The target is a protein from Chloroflexota annotated as DNA mismatch repair protein MutT, and the sequence used here may be just one domain of it.

Target sequence: MSEKKYTKRHFTATGFLVNDVCVLLHWHEKVKAWLPLGGHIEENEDPVTAVLREIREESGIVANVFDSGSNFEFDNPLQITPPFTILIEDINDPIEGYHQHIDMIYICILDKSHNEKSEILPTGCLWVDIDSLRKKKPFLTPDGQLISPPDDVAIIASHAIKVVNGY

The binder is a 69-residue minibinder that starts as: GFTAKLLDGSTLEVKNKEVSDVEPMYLKNGYAHLFFYDKDGYQVSSAQVDAKNLSDEVVDDIREAIKAQ

The site includes a target loop running through K112 and N115 to L121, a nearby turn around N19 and D20, and strand residues such as C22, L110, L126, W127, F139 and L140. Strand 5 of the binder lies along the loop, sharing backbone hydrogen bonds with it. All structures and binding changes here come from computation, and none has been observed in an experiment. Each trial mutates the best design so far, called the parent sequence.

## Trial 1

Q: Binder L27, in a loop, rests against target D20. What is the expected effect of L to D at position 27?

A: Binding is likely much weaker than the parent's, and no reliable bound structure emerges. The mutation puts a carboxylate beside that of D20, so charge repulsion is a plausible cause. L27 stays.

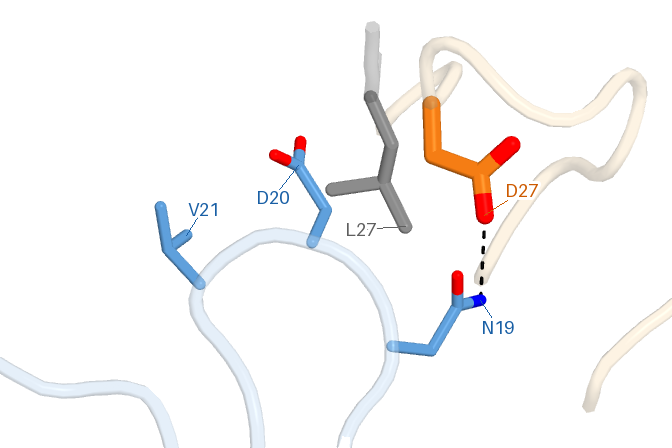
L to D at binder position 27 near target N19, D20 and V21, with the old side chain gray, the new one orange and target residues blue. Only one of the repeated predictions is pictured each time, with dashes for its possible hydrogen bonds; the text counts only contacts that most of the models share.

## Trial 2

Q: Binder L12, on strand 2, lies against target S118, E119 and I120. Does predicted binding go down after L to I at position 12?

A: No, it stays about level. I12 keeps S118 and I120 but loses E119, which suggests that a similarly sized hydrophobic residue does much the same job. The parent sequence is kept.

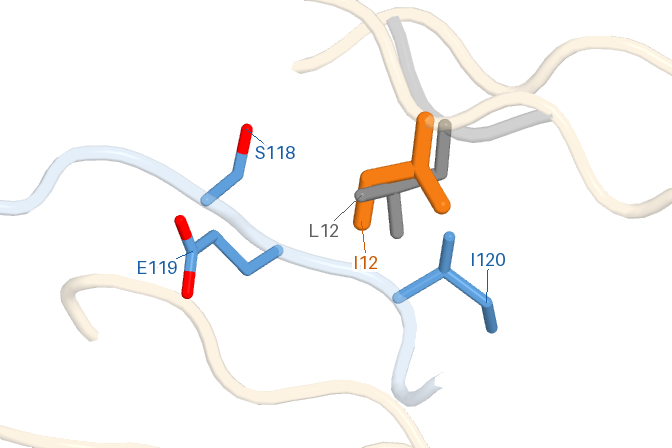
L to I at position 12, with target S118, E119 and I120.

## Trial 3

Q: Binder H33, on strand 4, hydrogen bonds to target N19 and touches C22 and W127. What is the verdict on H to V at position 33?

A: Favourable: predicted binding improves. V33 touches only W127, while binder L27 now reaches target N19 and binder Y31 hydrogen bonds to the backbone of target N115. A small hydrophobic residue that suits a strand may let its neighbours settle closer. This becomes the parent sequence.

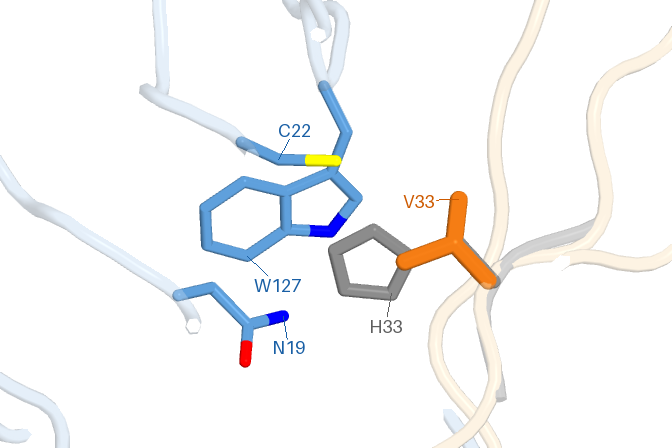
H to V at position 33, with target N19, C22 and W127.

## Trial 4

Q: The mutations are L to V at position 27, K to R at 28, N to V at 29 and V to Q at 33. In the parent, L27 meets target N19 and D20, K28 grazes D20, N29 hydrogen bonds to N19 and K112, and V33 meets W127. How is binding expected to compare?

A: It is likely far weaker, with no dependable binding arrangement. Valine cannot make the side-chain hydrogen bond of N29, and glutamine puts a polar group by W127, but neither can be singled out. All are discarded.

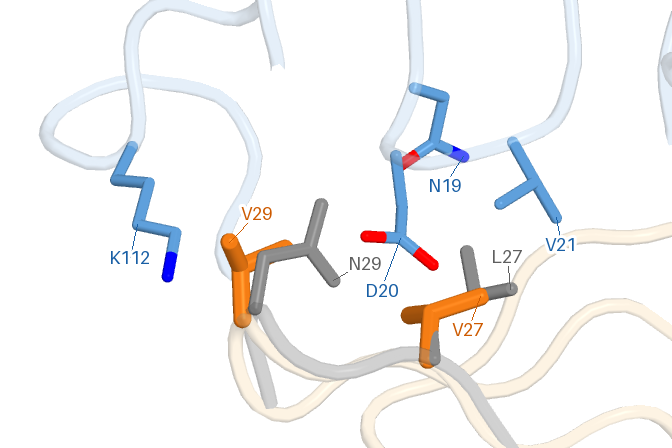
L to V at position 27 and N to V at 29, laid onto the parent's pose, with target N19, D20, V21 and K112.

## Trial 5

Q: Binder E13 brushes target I120, and L27 meets N19 and D20. Binder Q43 and S46 hydrogen bond to the backbone of target W127, as well as to L140 and L121 respectively. Does predicted binding fall with E to M at position 13, L to H at 27, Q to Y at 43 and S to I at 46?

A: Yes, sharply, and the binder cannot be placed with confidence. Bulkier residues at 43 and 46 may disrupt the close polar contacts with W127, though the other mutations could contribute. The parent sequence stands.

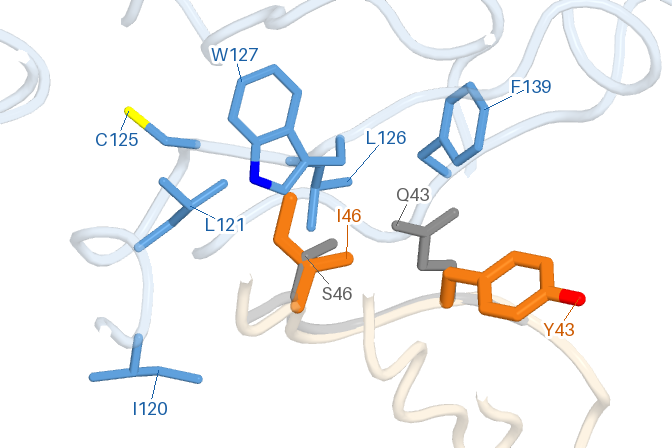
Q to Y at position 43 and S to I at 46, laid onto the parent's pose, with target I120, L121, C125, L126, W127 and F139.

## Trial 6

Q: Binder N29, in a loop, hydrogen bonds to target N19 and, through the backbone, to K112. What is the verdict on N to H at position 29?

A: Unfavourable, with weaker predicted binding. H29 merely leans on K112, and binder Y31 loses its bond to target N115. New contacts elsewhere, including binder K28 with target N165, do not compensate. The compact amide probably fits this polar spot better than a ring, and N29 stays.

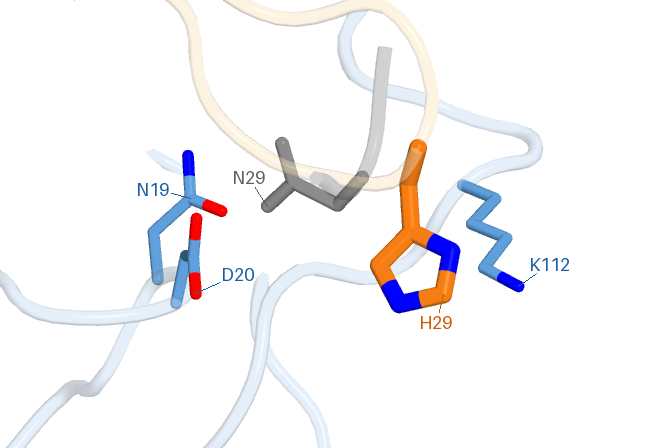
N to H at position 29, with target N19, D20 and K112.

## Trial 7

Q: Binder Q48, on strand 5, hydrogen bonds to target N19 and pairs its backbone with E119. What outcome is expected for Q to L at position 48?

A: Binding is likely weaker than the parent's. L48 keeps the backbone pairing and touches target L110, but the bond to N19 goes, as do binder contacts with target D129 and F139. The position seems to need a polar tip, so the mutation is dropped.

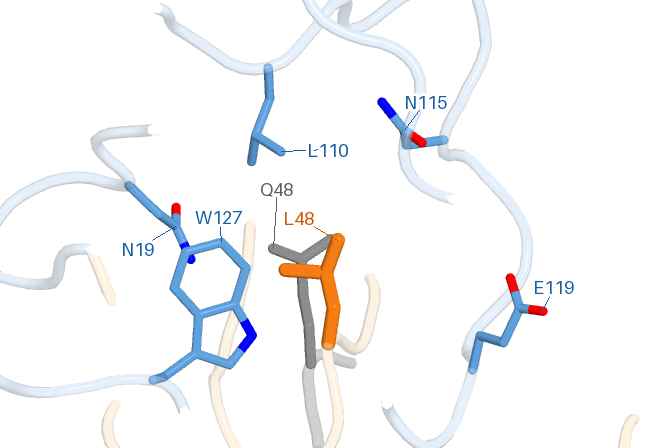
Q to L at position 48, with target N19, L110, N115, E119 and W127.

## Trial 8

Q: Binder Y31, on strand 4, lies against target L110 and K112 and hydrogen bonds to the N115 backbone. Does predicted binding go down after Y to F at position 31?

A: No, it holds about steady. F31 touches L110 and N115 without the hydrogen bond, suggesting that the ring matters more than the hydroxyl. With no gain, Y31 remains.

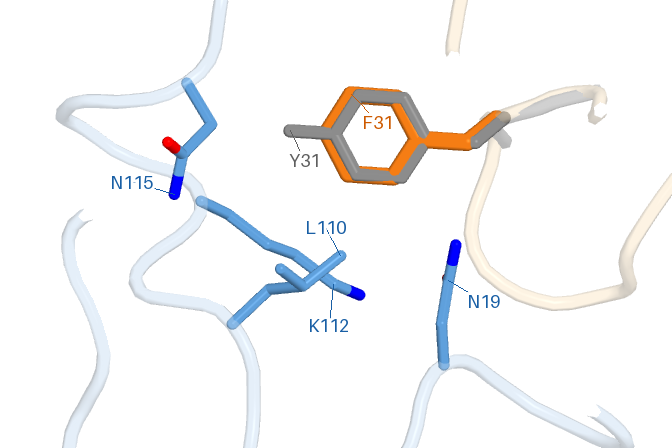
Y to F at position 31, with target N19, L110, K112 and N115.

## Trial 9

Q: Binder L12 touches target S118 and E119, E18 has no lasting target contact, M25 touches D129, and Q48 bonds to N19 and E119. What is the verdict on L to F at position 12, E to N at 18, M to L at 25 and Q to K at 48?

A: Favourable: the set is predicted to bind better. F12 meets target I120, N18 still has no partner, and L25 only skims V21, C22 and D129. K48 keeps the E119 pairing and trades N19 for the E116 backbone. Binder D50 pairs with target K117, while binder Y31 loses its bond to target N115.

Lysine may suit a loop carrying E116 and E119, but the gain belongs to the group. All these mutations enter the parent sequence.

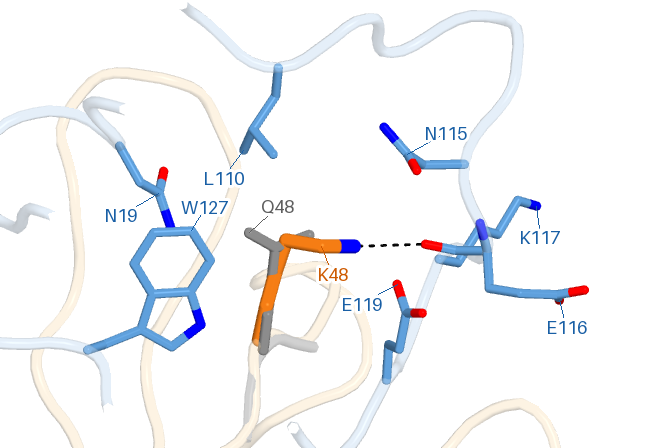
Q to K at position 48, with target N19, L110, N115, E116, K117, E119 and W127.

## Trial 10

Q: Binder D50, on strand 5, pairs its backbone with target K117. How is D to V at position 50 expected to fare?

A: Binding likely improves. V50 sits against target E116 and K117 and makes a backbone hydrogen bond to S118. Binder L6 and F12 also reach target S118, although contacts with F139 and L140 loosen and binder K48 loses its bond to target E116. Replacing a negative charge near E116 with a strand-favouring residue may explain the gain. V50 is carried forward.

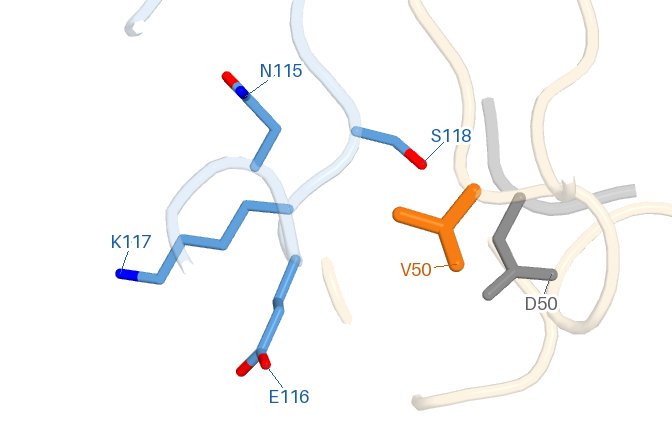
D to V at position 50, with target N115, E116, K117 and S118.

## Trial 11

Q: Binder F12 covers target S118 to I120, V33 touches W127, and V50 touches E116 and K117. Binder K48 now forms a salt bridge with target E119 and reaches I61, L110 and N115. Does predicted binding drop with F to L at position 12, V to L at 33, K to Q at 48 and V to F at 50?

A: Yes, by a wide margin. L12 misses target I120, Q48 regains N19 but lacks the salt bridge, and F50 retains only E116. L33 adds C22. A looser hold on the target loop is a likely cause, though no single mutation is isolated. None is kept.

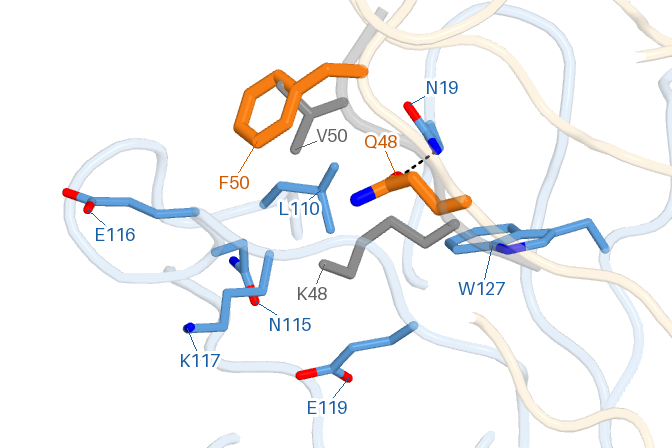
K to Q at position 48 and V to F at 50, with target N19, L110, N115, E116, K117, E119 and W127.

## Trial 12

Q: Binder F12 covers target S118 to I120, E13 and S45 lightly touch I120, and N29 bonds to N19 and K112. What is the verdict on F to L at position 12, E to Q at 13, N to E at 29 and S to M at 45?

A: Strongly unfavourable in the prediction, with no trustworthy complex. E29 would bring a negative charge near target D20, and replacing N29 was costly in trial 6, but the blame may be shared. The parent sequence is unchanged.

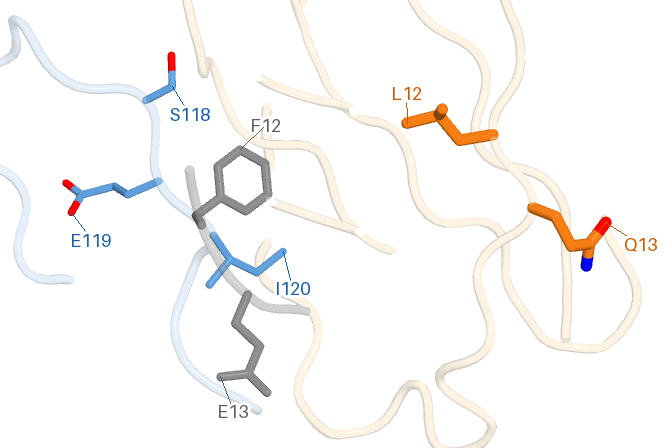
F to L at position 12 and E to Q at 13, laid onto the parent's pose, with target S118, E119 and I120.

## Trial 13

Q: Binder Y37 has no regular target contact, V44 and S45 just reach target L126, and V50 lies against E116 and K117. What is expected from Y to Q at position 37, V to L at 44, S to L at 45 and V to R at 50?

A: Binding is likely far weaker, and the binder's position becomes uncertain. Losing V50 may matter, or the changes may disturb the binder's own sheet; the contacts cannot settle it. The set is discarded.

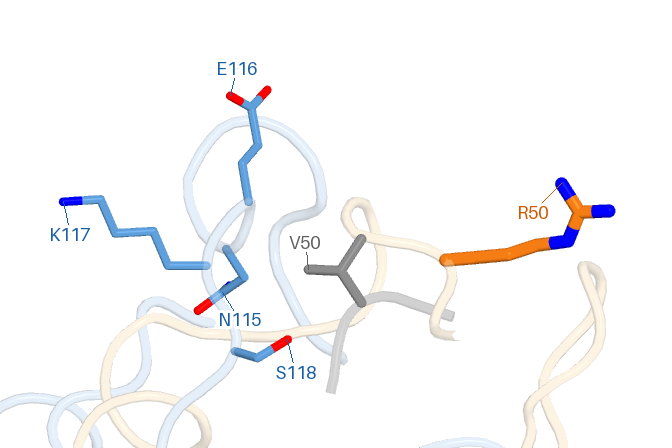
V to R at position 50, laid onto the parent's pose, with target N115, E116, K117 and S118.

## Trial 14

Q: Binder S45, on strand 5, has only slight contact with target I120 and L126. Does predicted binding go down after S to D at position 45?

A: Yes, it does. D45 presses on I120. Contacts with target F139 and L140 return, but binder L6, F35 and K48 lose target S118, W127 and N115 respectively. A carboxylate is probably unwelcome beside these hydrophobic side chains, and S45 stays.

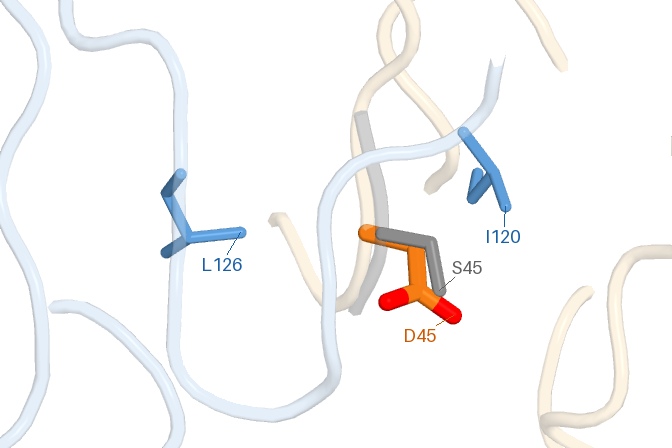
S to D at position 45, with target I120 and L126.

## Trial 15

Q: Binder Y31 meets target L110, K112 and N115, A47 meets I120, V49 meets S118, and V50 meets E116 and K117. What is the verdict on Y to T at position 31, A to D at 47, V to T at 49 and V to R at 50?

A: Unfavourable, with much weaker predicted binding despite new polar contacts. D47 hydrogen bonds to the target L121 backbone, T49 bonds to S118, and R50 forms a salt bridge with E116. However, T31 scarcely reaches the target, and binder L6 and F12 leave target S118. Together, the new bonds seem not to repay the lost packing and the charge placed against I120. The parent sequence is retained.

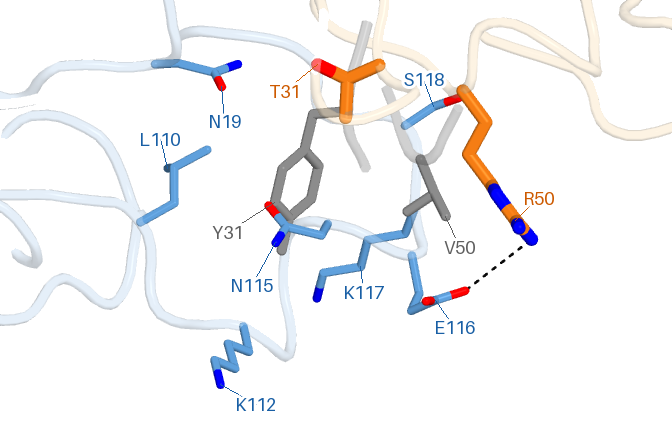
V to R at position 50 and Y to T at 31, with target N19, L110, K112, N115, E116, K117 and S118.

## Trial 16

Q: Binder F12, F36 and A47 all touch target I120, and binder F35 touches W127. What outcome is expected for F to Y at position 12, F to W at 35, F to W at 36 and A to S at 47?

A: Binding is likely far weaker, and no convincing bound structure results. Larger rings and added hydroxyls may crowd these hydrophobic patches, though their separate effects are unknown. None is adopted.

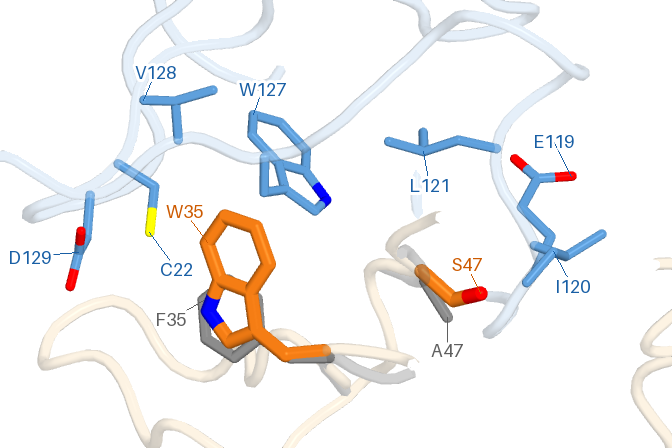
F to W at position 35 and A to S at 47, laid onto the parent's pose, with target C22, E119, I120, L121, W127, V128 and D129.

## The best design

The best design comes from trial 10. It carries L to F at position 12, E to N at 18, M to L at 25, H to V at 33, Q to K at 48 and D to V at 50. It is predicted to bind far better than the starting design, with a confidently modelled interface.

Final sequence: GFTAKLLDGSTFEVKNKNVSDVEPLYLKNGYAVLFFYDKDGYQVSSAKVVAKNLSDEVVDDIREAIKAQ

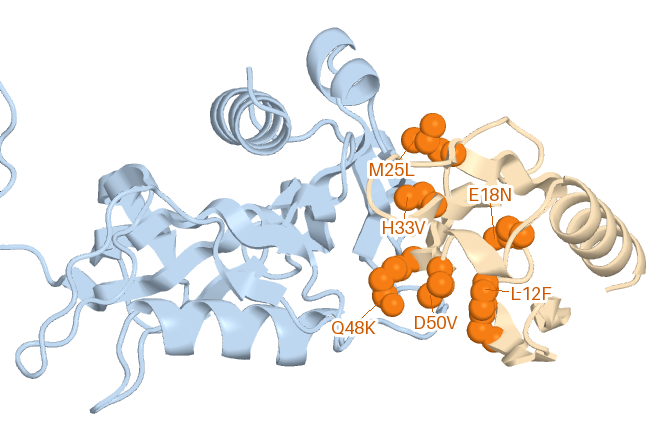
The final complex, with the target pale blue, the binder pale orange and side chains that differ from the start as orange spheres.

## What the target wants

The predictions favour a binder strand running along target E116 to L121, held by backbone hydrogen bonds from positions 46, 48 and 50. Valine does better than aspartate at 50. Position 48 appears to need a long side chain with a polar tip; lysine reaches target E119, though it is only introduced alongside other mutations.

Hydrophobic residues cover target I120 (binder F12, V14, F36 and A47) and W127 (binder V33 and F35), with valine preferred to histidine at 33. Binder Q43 and S46 add hydrogen bonds to the W127 backbone, but are never tested alone. Near target N19, D20 and K112, the predictions favour leucine at 27 and asparagine at 29, and accept either tyrosine or phenylalanine at 31.

They disfavour aspartate at 27 or 45, histidine at 29 and leucine at 48. They also caution against giving up close hydrophobic packing for extra polar bonds.